Student: The target is a putative general stress protein: MNSGKPVFAICHGPQLLISADVIRGRKLTAVKPIIIDVKNAGAEFYDQEVVVDKDQLVTSRTLDDLPAFNREALRLLGA

The starting minibinder is: SPEDLEYIMLFGAGPLAYVLKARGDRPTIRRVPLPHALYEATPEDRAERERLIAEAIAFHPEAVRALQ

This is the structural model for those sequences.
């Protein structure tokens, strides 16, 4: 997160952003078991198949959301 | 350009997460235990981890191909 490089997180992946203390104020989604954790860490949670924050952070909830996840991740890398 | 491709992918299920770091055409994956997680690996958690790993590995060549 500190170099501004793209970060893509899906399912439980956003928990790593909490551990690294870089989640506060970021817009994201996550898998249901960790929703309360990301909210308590200060993130803005949205229940959507994919959430993009500042064209750097792309998050999704589960494997069912992979098409949207991959689409937005590839778009961001292609820019 | 494909040789400048750089990103981090974070994924996981249950008590385990993975960090994939991409540098050009060579991604690396590192397993990271989630802090304070109970290791209650269900068959469903294991299956989801295996699928997430496979999809993360497959993503990188697609990203390289899309930039060409």
């Amino acid at each position: 997160m500190n170099s501004g490089k793209p970060v893509f997180a899906i399912c439980h992946g956003p928990q790593l952003l909490i551990s690294a203390d870089v989640i506060r104020g970021r817009k994201l989604t996550a898998v249901k078991p960790i929703i309360i954790d990301v909210k308590n860490a200060g993130a803005e949670f949205y229940d959507q198949e994919v959430v993009v924050d500042k064209d750097q952070l792309v998050t999704s909830r589960t494997l069912d959301d992979l098409p949207a996840f991959n689409r937005e991740a590839l778009r961001l890398l292609g820019a | 350009s494909p040789e400048d491709l750089e990103y981090i992918m974070l994924f996981g299920a249950g008590p385990l997460a993975y960090v994939l770091k991409a540098r050009g055409d060579r991604p690396t994956i590192r397993r990271v235990p989630l802090p304070h997680a109970l290791y209650e690996a269900t068959p469903e958690d294991r299956a989801e981890r295996e699928r997430l790993i496979a999809e993360a590995i497959a993503f990188h060549p697609e990203a390289v191909r899309a930039l060409q």

Tutor: All structures and binding effects here are computed predictions about the interface, not measurements.

Student: Should I expect E6→W in the binder to boost binding?

Tutor: No, expect a steep decline. E6, on the binder's first strand, forms a salt bridge with target K5. Tryptophan removes that charge and adds bulk, which may be why the mutant has no reliable placement. The starting design remains our baseline.

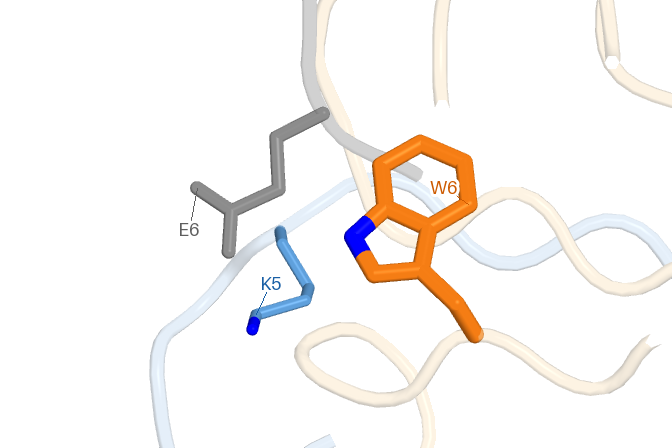
E6→W overlaid on the baseline pose near target K5, with the old side chain gray, the new one orange and target residues blue. These views use one predicted model apiece and draw its polar contacts as dashes; the discussion ignores those that don't recur across predictions.

Student: Is G14→T with E48→V deleterious to binding?

Tutor: Yes, severely so in the prediction. The binder's loop residue G14 grazes target H12, and its helical E48 rests against target L63. Threonine might strain the loop, and valine suits helices poorly, but either could be responsible.

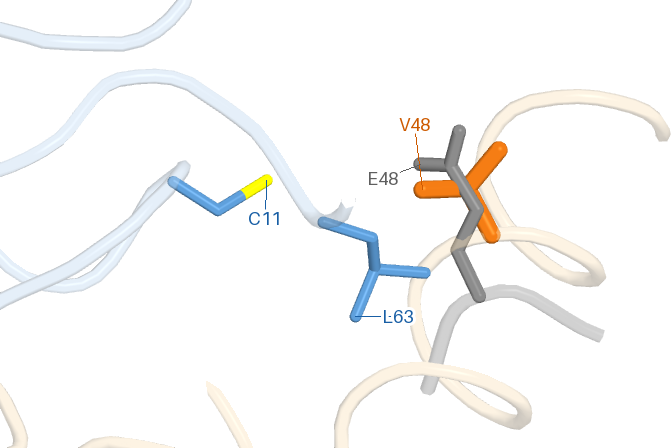
E48→V overlaid on the baseline pose near target C11 and L63.

Student: What would you expect from I8→R with R65→E?

Tutor: Expect stronger binding, probably, so this becomes the baseline. Binder position 8 keeps its backbone hydrogen bonds to target P6 and F8, while helix position 65 makes no lasting contact either way. Binder G14 gains a backbone hydrogen bond to target H12, though L34 and E48 on the binder lose their packing. Neither mutation can take the credit alone.

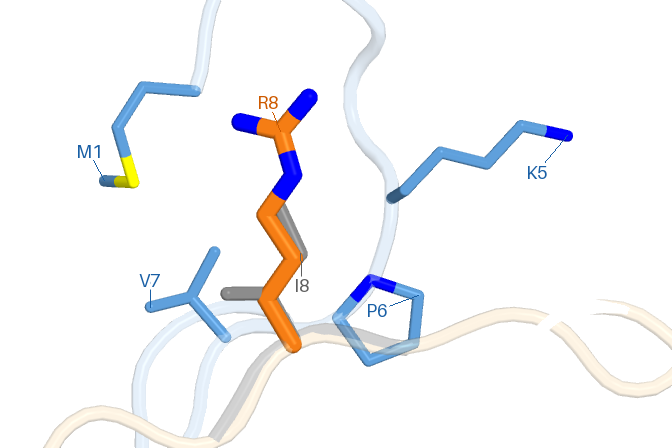
I8→R near target K5, P6 and V7.

Student: Should I expect L5→R to improve binding?

Tutor: No, expect a large drop. L5, in a binder loop, lies against target L77, and with arginine no dependable complex emerges. A charged group is presumably a poor partner for that leucine.

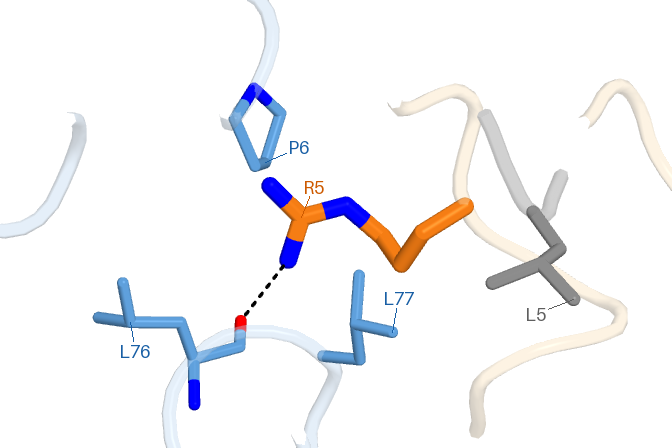
L5→R near target P6, L76 and L77.

Student: Is R8→I with E62→L harmful?

Tutor: Yes, it is predicted to weaken binding. Isoleucine keeps the backbone bonds and adds contact with target K5, while leucine touches target L74 as the glutamate did. Binder L34 regains its packing, and target H12 bonds to binder G12 instead of G14. Losing the G14 bond may matter, but the contacts don't settle it.

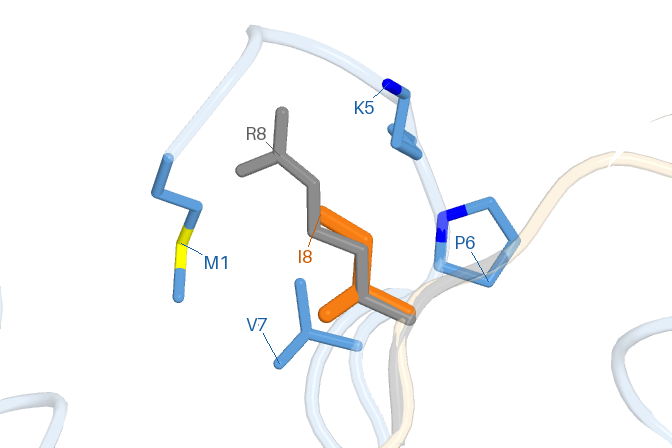
R8→I near target K5, P6 and V7.

Student: What would happen with Y18→F and F59→Y?

Tutor: Expect much weaker binding. F59, on the binder's helix, nestles among target F8, N70, A73, L74 and L77, a mostly nonpolar pocket where a hydroxyl may be costly to bury. Binder Y18, on the second strand, only brushes target L16, though its mutation could contribute.

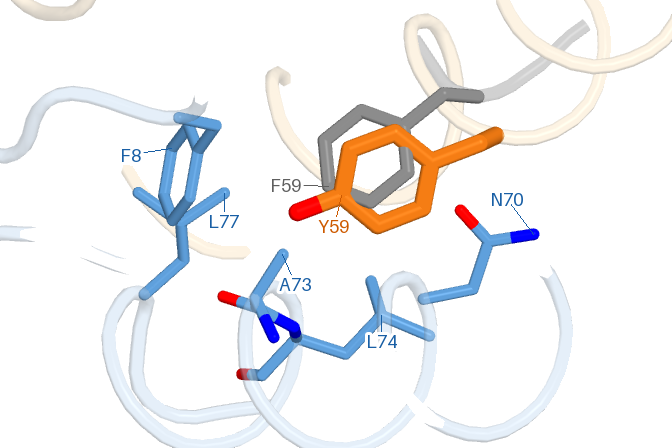
F59→Y among target F8, N70, A73, L74 and L77.

Student: Should R8→E boost binding?

Tutor: No, expect a decline. Glutamate keeps the backbone bonds and adds a salt bridge to target K5, and binder L34 and E48 recover their packing. However, binder G14 loses its bond to target H12, which may outweigh those gains.

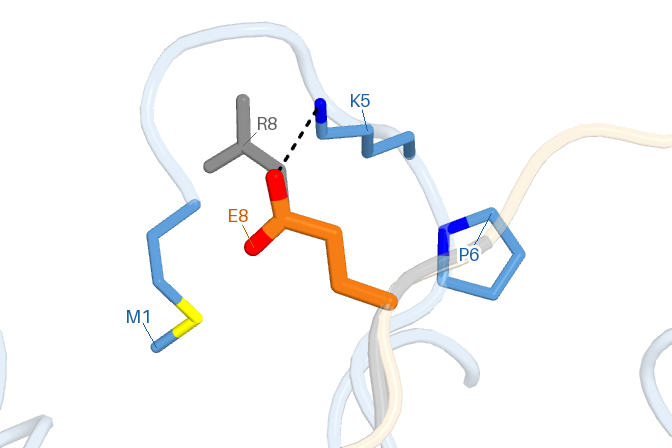
R8→E near target M1, K5 and P6.

Student: Is E6→Y with F59→S deleterious?

Tutor: Yes, the predicted loss is large, with no convincing bound arrangement. Tyrosine cannot keep the salt bridge to target K5, and serine seems too small and polar for the pocket by target F8 and L74. Either loss might suffice.

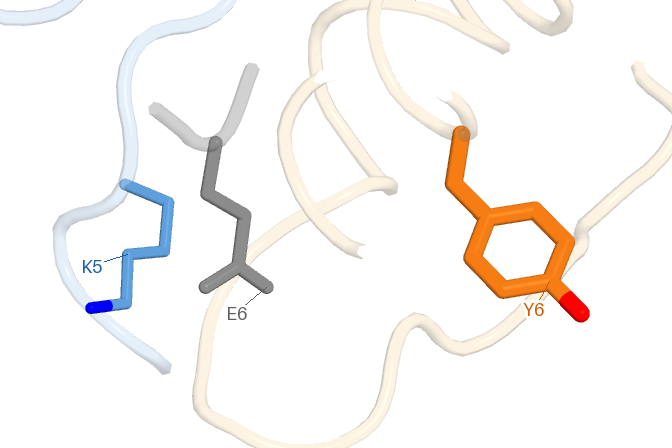
E6→Y overlaid on the baseline pose near target K5.

Student: What would you expect from E65→K?

Tutor: Expect weaker binding, likely. Neither side chain holds a contact with the target, yet the bond from binder G14 to target H12 disappears. This suggests glutamate here helped in the earlier pair, by some indirect route the contacts don't reveal.

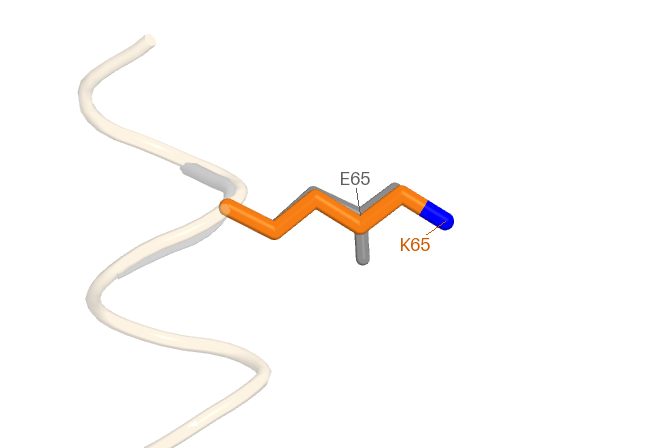
E65→K, with no target residue close enough to draw.

Student: Should I expect a boost from R8→E with V32→E?

Tutor: Yes, a boost is predicted, and both mutations enter the baseline. Binder E8 again forms a salt bridge with target K5, and loop residue E32 leans on target L16 as valine did. The binder keeps its G14 bond, while its L34 gains contact with target Q15 and its L52 with target C11. Since R8→E alone is unfavorable, V32→E appears to make the difference in this setting, though its own contact doesn't show why.

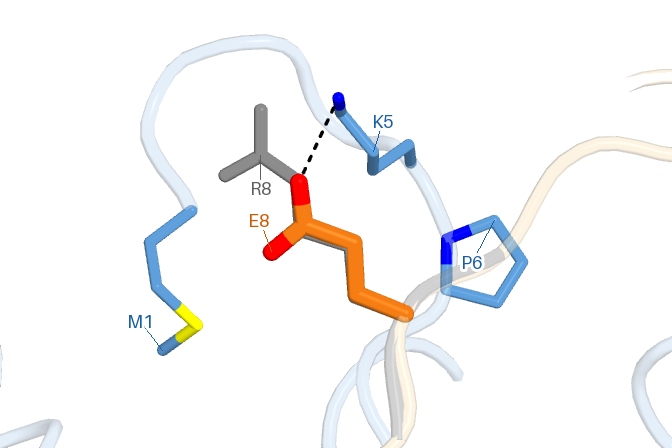
R8→E near target M1, K5 and P6.

Student: Is E8→D with L67→F damaging?

Tutor: Yes, modelled binding falls sharply. Aspartate is shorter than glutamate and less suited to strands, so it might disturb the salt bridge to target K5 or the backbone pairing. Binder L67 only skims target L77 and G78, where a rigid ring may not fit.

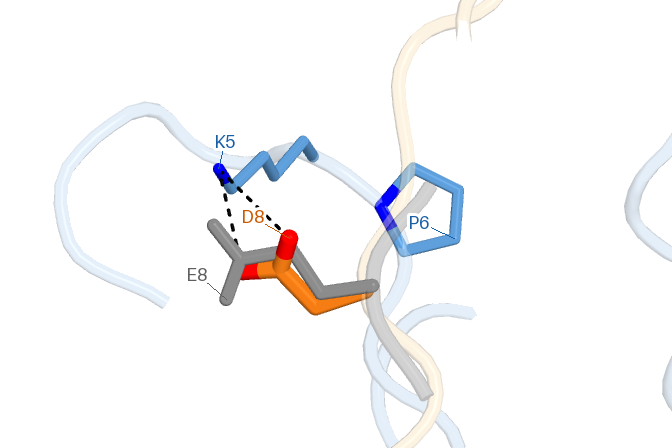
E8→D near target K5 and P6.

Student: What if the binder carries L5→V and M9→E?

Tutor: Expect far weaker binding. Binder L5 meets target L77, and binder M9 lies against target F8 and F69. Valine shortens the reach and glutamate brings charge to aromatic rings, so both plausibly erode this hydrophobic patch.

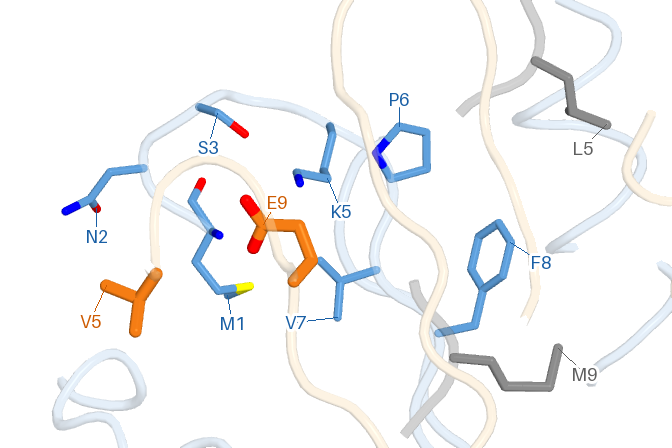
L5→V and M9→E overlaid on the baseline pose near target K5, P6, V7 and F8.

Student: Should E8→W with F11→M strengthen binding?

Tutor: No, expect a major decline, with the binder's placement left uncertain. Tryptophan gives up the salt bridge to target K5, but isoleucine and arginine manage without it. Its bulk may be the trouble, or binder F11, despite scant contact with target I10 and G13, may support the binder's own fold.

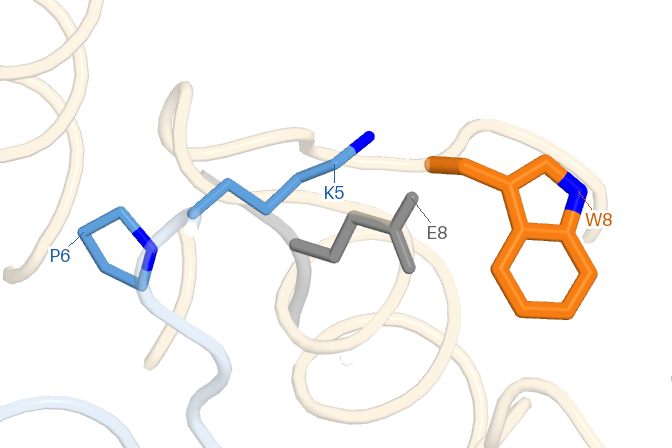
E8→W overlaid on the baseline pose near target K5 and P6.

Student: Is G12→Y with F59→I deleterious?

Tutor: Yes, it is predicted to be highly so. Binder G12 pairs backbone to backbone with target H12, where a tyrosine could be crowded. Isoleucine may also fill the pocket by target F8 less well than a flat ring. The two effects can't be separated.

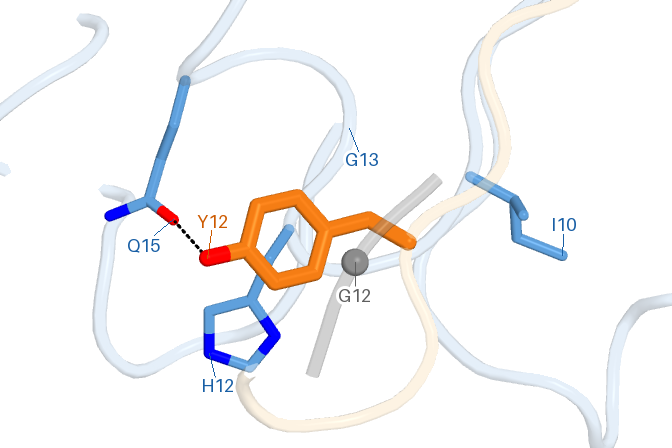
G12→Y near target I10, H12, G13 and Q15.

Student: What would you expect from P61→R?

Tutor: Expect stronger binding, probably, and it joins the baseline. Neither residue steadily touches the target, but binder A66 now reaches target A79. Proline constrains the backbone and lacks an amide hydrogen, so replacing it may let the end of the helix settle closer.

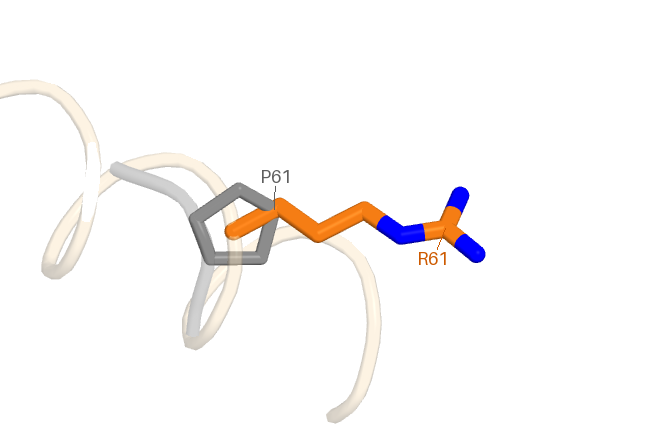
P61→R, with no target residue close enough to draw.

Student: Should I expect V19→Y with E32→W to boost binding?

Tutor: No, expect a sharp decline. Binder V19, on the second strand, lightly touches target L16, and binder E32 rests on that same leucine. Large aromatic rings may overcrowd the spot, though there is no trustworthy bound structure to confirm it.

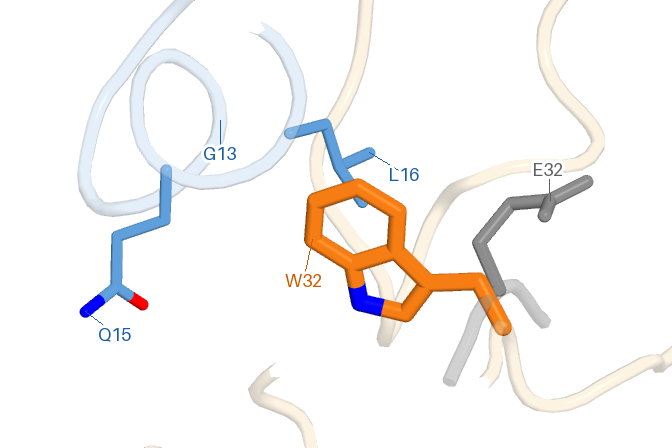
E32→W overlaid on the baseline pose near target G13, Q15 and L16.

Student: Which design comes out best overall?

Tutor: The one carrying I8→E, V32→E, P61→R and R65→E, which is predicted to bind far better than the start: SPEDLEYEMLFGAGPLAYVLKARGDRPTIRREPLPHALYEATPEDRAERERLIAEAIAFHREAVEALQ

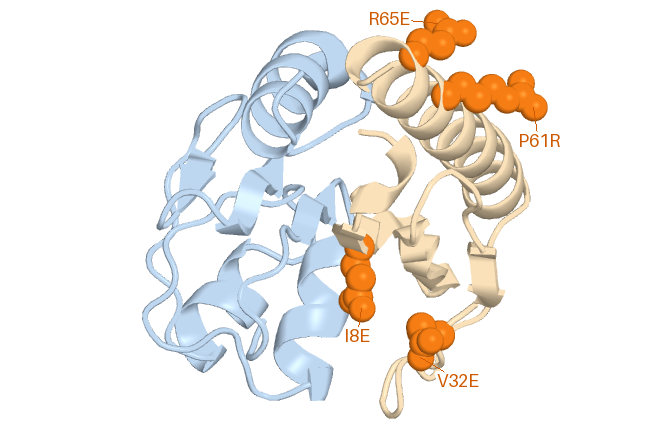
The final complex, with the target pale blue, the binder pale orange and side chains that differ from the start as orange spheres.

Student: So what does this target want from a binder?

Tutor: The predictions favor a strand whose positions 8, 10 and 12 pair with the backbone of target P6, F8, I10 and H12. A further bond from binder G14 to target H12 is present in every improved design.

They also favor hydrophobic packing around that strand: binder L5 and Y7 against target L77, M9 against target F8 and F69, L10 against target L16 and L17, and F59 in the pocket by target F8 and L74. Glutamates at binder positions 6 and 8 pair with target K5, although E8 comes out ahead only alongside E32. Away from direct contact, the binder's helix does better with arginine at 61 and glutamate at 65.

On the binder, the predictions argue against arginine at 5. They also discourage charge at 9, replacing F59 or the glycines at 12 and 14, and large aromatics at 6, 8, 19 or 32, but those warnings come from paired mutations, so each is less certain on its own.